Target: DUF5655 domain-containing protein from Actinomycetes, possibly a single domain of it.

Target sequence: MSAILDGMPTRWTCPRCDREFARAGQGHTCVPGCTVEETFAGKAPWQRSVYDAVLEHLRTLGDVHEDAVKVGVFLKRDRKLAELRPRSRDVLVYLWLPSPVETARIAPASWASGPRVGHKLSLRAVSDVDDEVRGWLTAAFAVS

Starting minibinder: QTRLERLQAMVDEFDELLARFKRGEVSAERLARLQLEIYNAPWGDDEDDEVLDRMIRLSSEFDELIQ

Here is the predicted structure of the unmutated complex.
Amino acid sequence: MSAILDGMPTRWTCPRCDREFARAGQGHTCVPGCTVEETFAGKAPWQRSVYDAVLEHLRTLGDVHEDAVKVGVFLKRDRKLAELRPRSRDVLVYLWLPSPVETARIAPASWASGPRVGHKLSLRAVSDVDDEVRGWLTAAFAVS
Amino acid sequence: QTRLERLQAMVDEFDELLARFKRGEVSAERLARLQLEIYNAPWGDDEDDEVLDRMIRLSSEFDELIQ
């Protein structure tokens, strides 16, 4: 049973950027919002496929809000769990994980206060969204 | 000045303003304006990674503080 859909509070729309957030006055990078289609306009189709594969996995876990701006998409539950930025040669992904992980594919990129650690990985093909990446997405989802 | 040097300078300014914000010396609005300017700057790919990572950290820290 998904209590989130039935019990979710009304989302707040920032009067400056017109983007929606879970809480009134929620901190955010205040840039003009757009649609996911607009974020990926002019990008290669494989980059949109990478994005769709990430969302497909996350949606098996539960609801995720897609908060799109021109340069990328923030993926949110109560807090941001990921940020995806389509660039010329990759889709750059920041993930917030419960502890530091360092492998050939992922490494800590930033430190947020509290229990979560920002990480960075580069996805260069749809096949890069594999079981390992899906595992990290699951971990990010769990602590958001 | 190169594109990357300009990006570094903007992020350095944000870093300094964030420290001043924590001391109550500048407004959240001033940081939000610079944050927007930086996010709209002409970011490249891998060659900008160090500066981008730093900005993502600083931006996330600011966002947490104004919540």

All structures here are computed, as is every verdict on whether an edit strengthens, weakens or preserves binding; none is measured.

Predicted affinity after A32Q/I56V stands above that of the starting design. Binder A32, in helix 2, has no lasting target contact, and Q32 only grazes target G27 and H28. In helix 3, the smaller V56 rests on target Y94 and W96 as I56 did. The contacts change too little to explain the gain or assign it to either edit. This variant becomes the template, the design on which further edits are made.

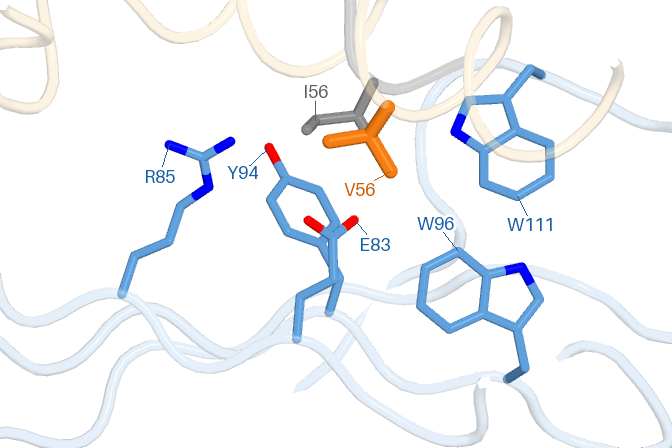
I56V beside target E83, R85, Y94, W96 and W111, with the old side chain gray, the new one orange and target residues blue. In every panel, a dashed line is a polar contact in that particular model; only those that persist from model to model count as bonds in the text.

Checked D49W in silico; it looks like a wash. Binder D49, in helix 3, forms salt bridges with target R87 and K120, whereas tryptophan lies against those side chains. The pose shifts: binder helix 2 picks up contacts with target R19, T29 and V69, while binder D46 loses its bridge to target R87. Gains and losses may cancel. The template is unchanged.

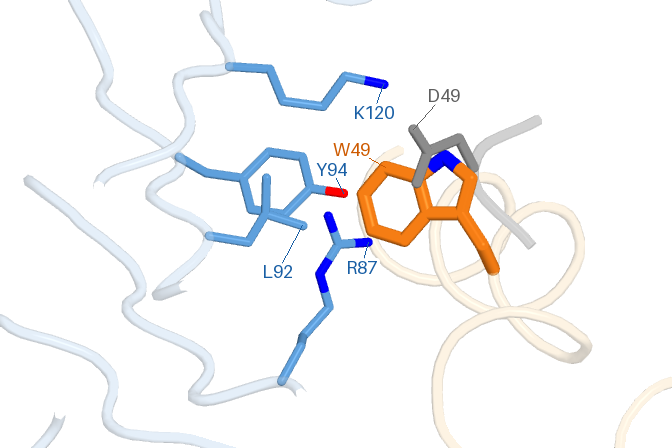
D49W with target R87, L92, Y94 and K120.

The D53M/R57A/S60H variant is predicted to bind less strongly than the template. All three sites lie in helix 3. Binder D53 hydrogen-bonds to target Y94 and pairs with K120; methionine touches both, plus A109 and W111, but makes neither polar bond. Binder A57 still meets target W111, and H60 adds a hydrogen bond to target W96. Losing the aspartate's bonds is a plausible cause, though not isolated. The edits are dropped.

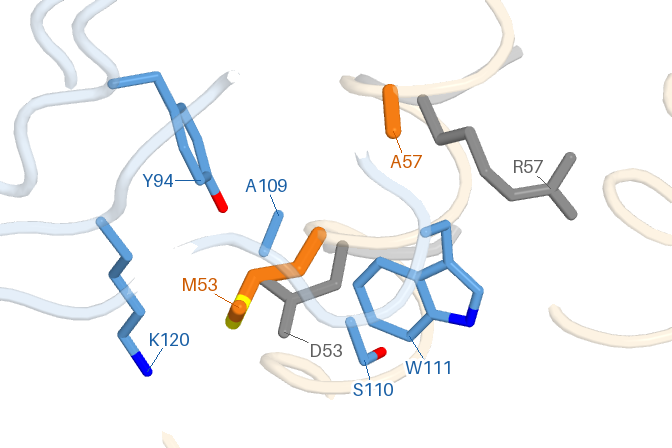
D53M and R57A among target Y94, A109, S110, W111 and K120.

Modelled affinity after D46E stands level with that of the template. Binder D46, early in helix 3, pairs with target R87 but sits near the like charge of D90. The longer glutamate pairs with target R89 and R124 instead. This arginine-rich patch apparently offers partners for an acid of either length. D46 stays.

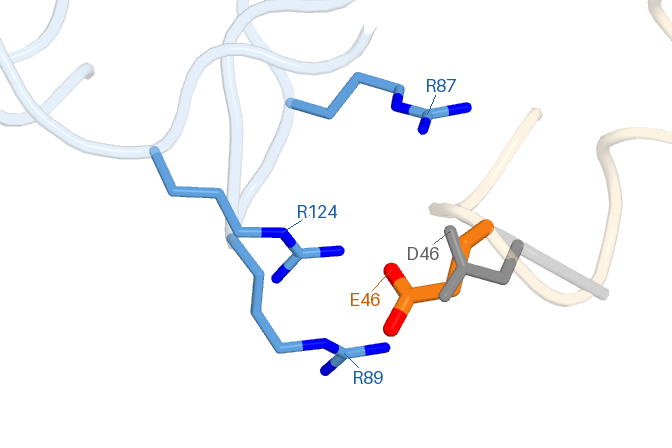
D46E with target R87, R89 and R124.

Checked D45Y in silico; it looks like a downgrade. From the loop before helix 3, binder D45 hydrogen-bonds to target S88 and the backbone of S88 and R89. Tyrosine finds no stable partner, the pose moves, and binder D49 loses its bridge to target K120. A compact carboxylate suits backbone amides and probably anchors this end of the helix. D45 is retained.

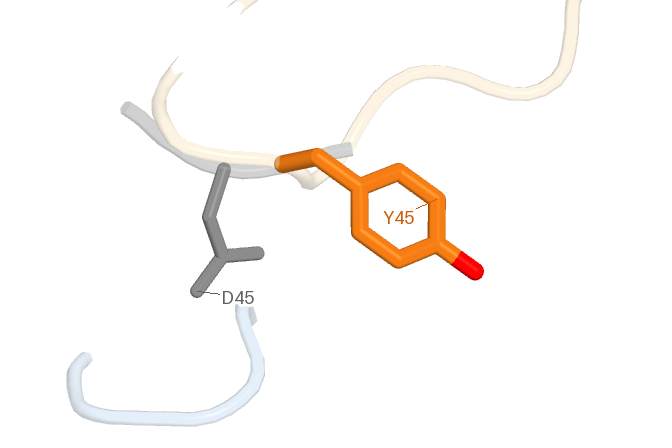
D45Y, with the old binder laid onto the new pose and no target residue near enough to draw.

The L52A variant is predicted to bind far more strongly than the template. Binder L52, in helix 3, presses on target R85 and Y94, which alanine scarcely reaches. New contacts appear along binder helix 2: L36 meets target R19, N40 meets target K70, and Y39 makes a backbone-to-backbone hydrogen bond with target V71. The leucine may have been propping the binder away from a better fit. This variant becomes the template.

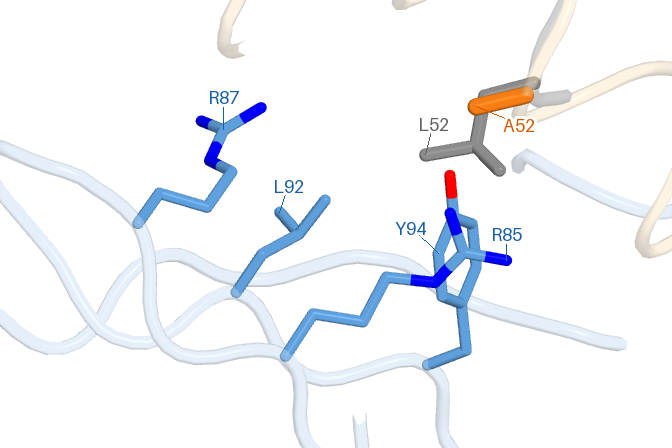
L52A with target R85, R87, L92 and Y94.

Computed affinity after D49E stands level with that of the template. Glutamate keeps the salt bridges to target R87 and K120 and also lies along K120, while binder L36 loses touch with target R19. The extra methylene seems to fit without a net benefit, and the template stays as it is.

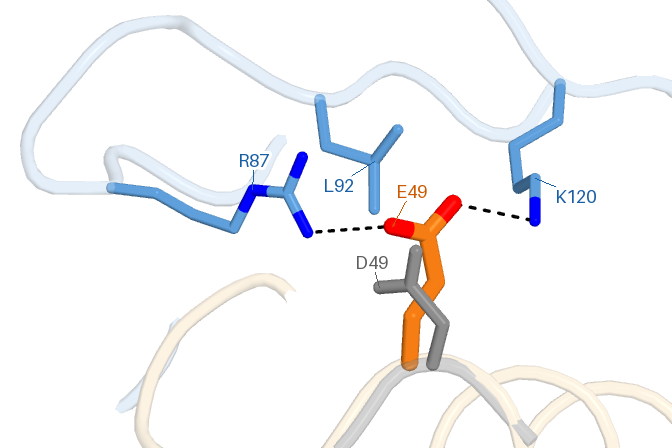
D49E with target R87, L92 and K120.

Checked S60A in silico; it looks neutral. In this template, binder S60 in helix 3 both touches target W96 and hydrogen-bonds to it. Alanine keeps only the nonpolar contact, while binder Q32 and R33 gain hydrogen bonds to target G27 and T29. The serine's bond is either worth little or compensated. S60 remains.

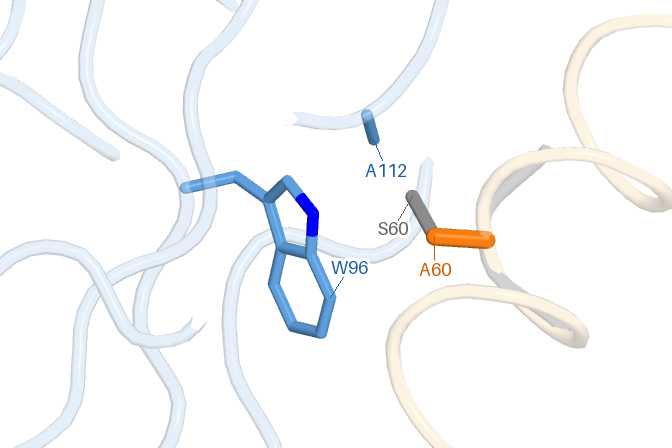
S60A with target W96 and A112.

The D49N variant is expected to bind about as strongly as the template. The neutral amide replaces the bridges to target R87 and K120 with a hydrogen bond to R87. With tryptophan also tolerated, binder position 49 appears not to need a charge, despite its basic neighbours. The edit is not carried forward.

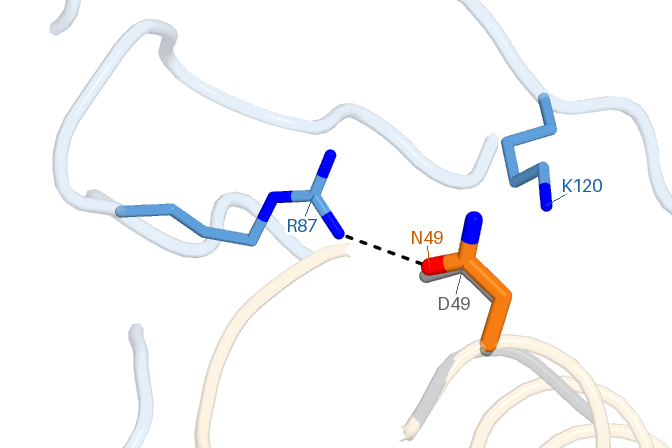
D49N with target R87 and K120.

Predicted affinity after Y39V/N40Q stands far below that of the template. In helix 2, binder Y39 nestles against target V69, F74 and E83, hydrogen-bonding to E83 and the V71 backbone. Binder N40 touches target K70 and bonds to its backbone. The variant yields no reliable bound arrangement, so its contacts cannot be read. Valine lacks the ring and hydroxyl, and glutamine moves the amide outward; either could be responsible. Both are discarded.

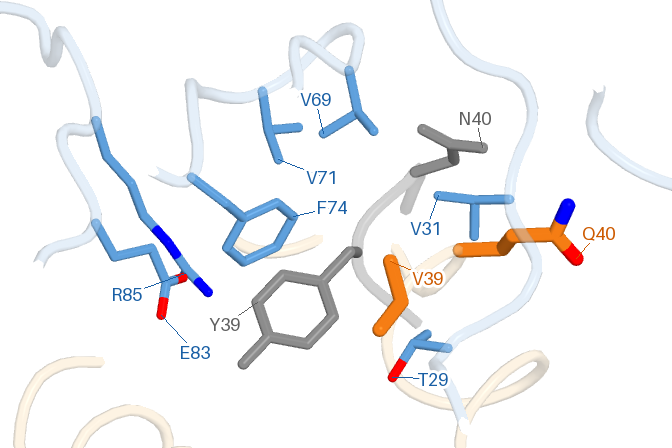
Y39V and N40Q with target T29, V31, V69, V71, F74, E83 and R85.

Checked L36E/N40T/I66R in silico; it looks like a large downgrade. Binder L36, in helix 2, sits against target R19 and V31; glutamate keeps only V31, placing a charge beside a nonpolar side chain. Binder T40 gives up target K70 and just brushes P32. At the end of helix 3, I66 hardly reaches the target and R66 has no regular partner. Binder Y39 also loses target V69 and V71, suggesting that helix 2 is unseated, though no single edit can be blamed. The template stands.

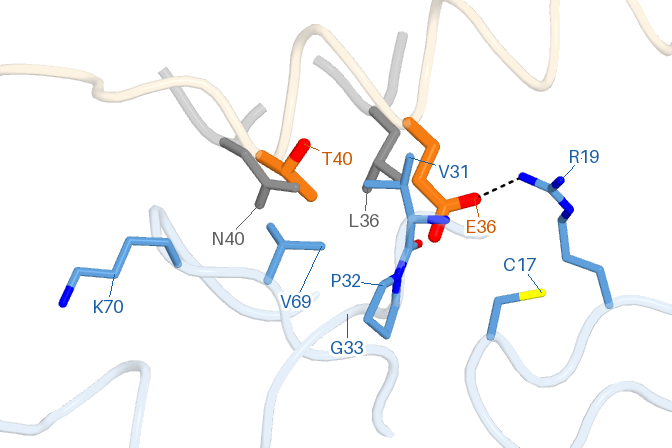
L36E and N40T with target C17, R19, V31, P32, G33, V69 and K70.

The Q32E variant is predicted to bind about as strongly as the template. Binder Q32 now leans on target F21, whereas glutamate only skims target T29. That this contact goes at no evident cost suggests a peripheral position. Q32 is kept.

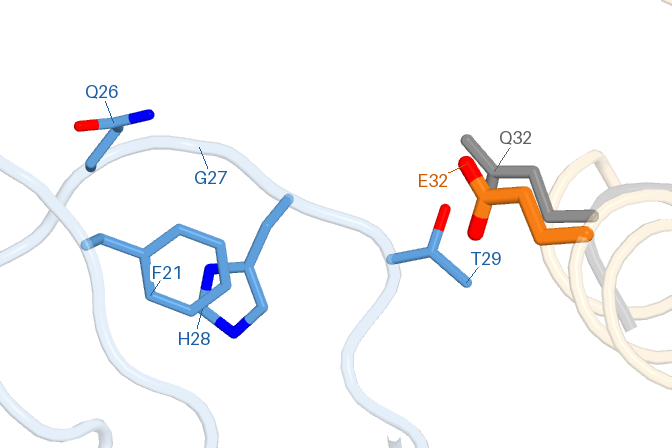
Q32E with target F21, Q26, G27, H28 and T29.

Modelled affinity after R57Y stands level with that of the template. Binder R57 lies across target S110 and W111, and tyrosine covers W111 and A112. Either a long arginine or an aromatic ring can lie against a tryptophan, which may explain the tie. R57 stays.

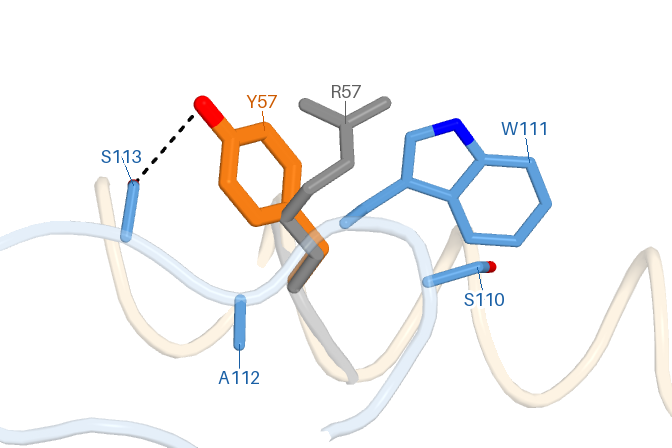
R57Y with target S110, W111, A112 and S113.

Checked L36V/D53E in silico; it looks like a major downgrade. The shorter binder V36 loses target R19 and makes only glancing contact with C30 and V31. Binder E53 keeps the bridge to target K120 and still touches Y94, but no longer hydrogen-bonds to it. The pose shifts, and binder Y39 stops resting on target E83. Both edits preserve chemical class, so side-chain length or shape probably matters at one or both sites. Neither is adopted.

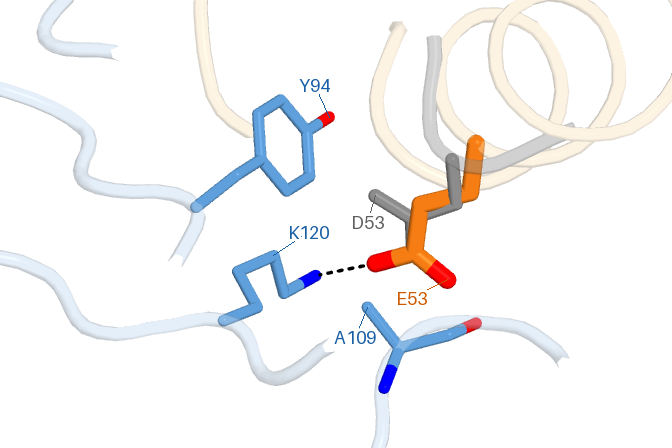
D53E with target Y94, A109 and K120.

The Y39R/E64H/Q67F variant is predicted to bind far less strongly than the template. Binder R39 holds none of the tyrosine's contacts. Late in helix 3, binder H64 trades salt bridges with target R79 and R116 for contact with G114. At the binder's tail, F67 loses the glutamine's contact with target R79 and its hydrogen bond to the D78 backbone. The pose moves, and binder L36 and N40 release target R19 and K70. Losing Y39 is a likely contributor, but cannot be separated from the other edits. All are dropped.

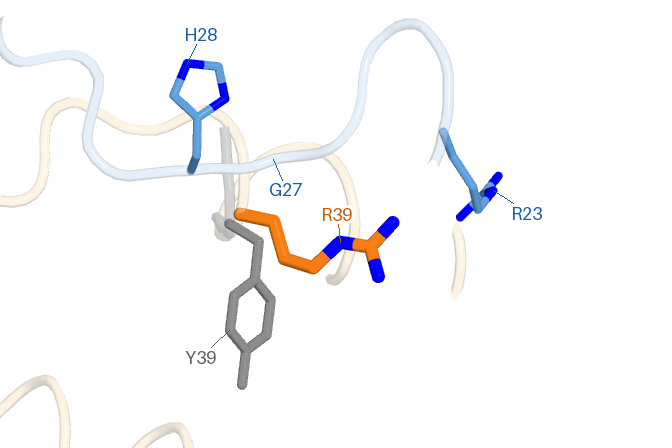
Y39R with target R23, G27 and H28, the old binder laid onto the new pose.

Computed affinity after D49E/M55I/E64D stands above that of the template. Binder E49 keeps its bridges to target R87 and K120 and adds nonpolar contact with L92 and K120. In the same helix, M55 has no persistent target contact and I55 lightly touches target R85, while binder D64 keeps target R79 but lets go of R116. Binder D45 also settles against target R87. D49E alone made no difference, so the gain presumably involves the other edits or the combination. All three are carried forward.

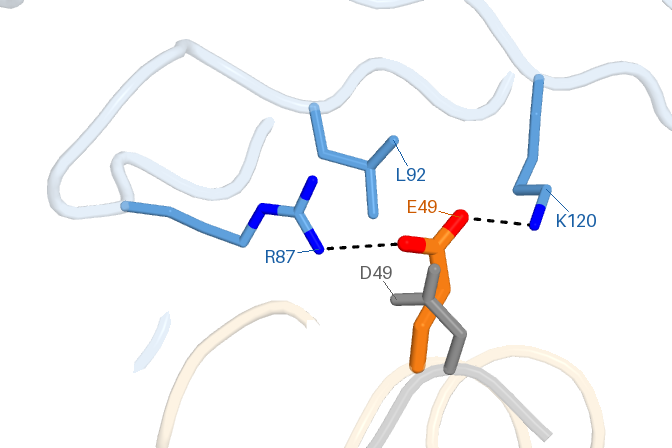
D49E in this variant, with target R87, L92 and K120.

The best design carries A32Q/D49E/L52A/M55I/V56 substitutions in part, its full set of edits being A32Q/D49E/L52A/M55I/I56V/E64D. It has a confidently modelled interface and is predicted to bind far better than the starting design.

Final sequence: QTRLERLQAMVDEFDELLARFKRGEVSAERLQRLQLEIYNAPWGDDEDEEVADRIVRLSSEFDDLIQ

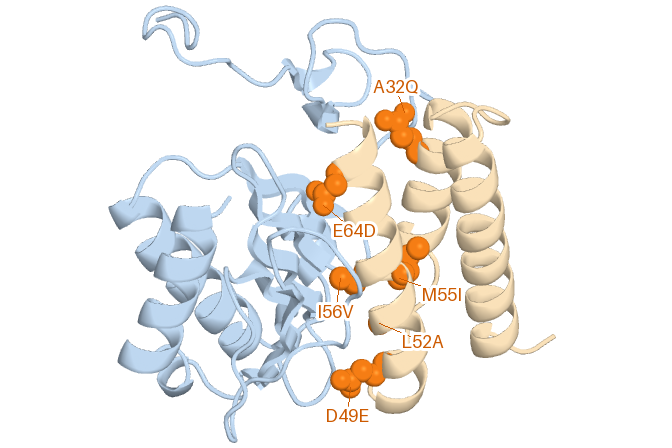
The final complex, with the target pale blue, the binder pale orange and side chains that differ from the start as orange spheres.

For this target, the predictions favor a well-seated binder helix 2: leucine at 36 against target R19 and V31, tyrosine at 39 against target V69, F74 and E83, and asparagine at 40 bonding to the target K70 backbone. Every variant that alters these positions is predicted to bind far worse, although each carries more than one edit.

Along helix 3, they most clearly favor a small side chain, alanine, at binder 52, facing target R85 and Y94. Binder valine 56 supplies nonpolar contact with target Y94 and W96. Aspartate is favored at binder 45 for the target S88 loop and, less certainly, at 53 for target Y94 and K120. Acids at binder 46, 49 and 64 complement target R87, K120 and R79, though 49 also accepts neutral residues. Binder 32, 57 and 60 tolerate the single swaps tried.

The predictions argue against leucine-sized bulk at binder 52, a large ring at 45, and replacements at 36, 39, 40 or 53 that give up their close packing or hydrogen bonds, however conservative those replacements look.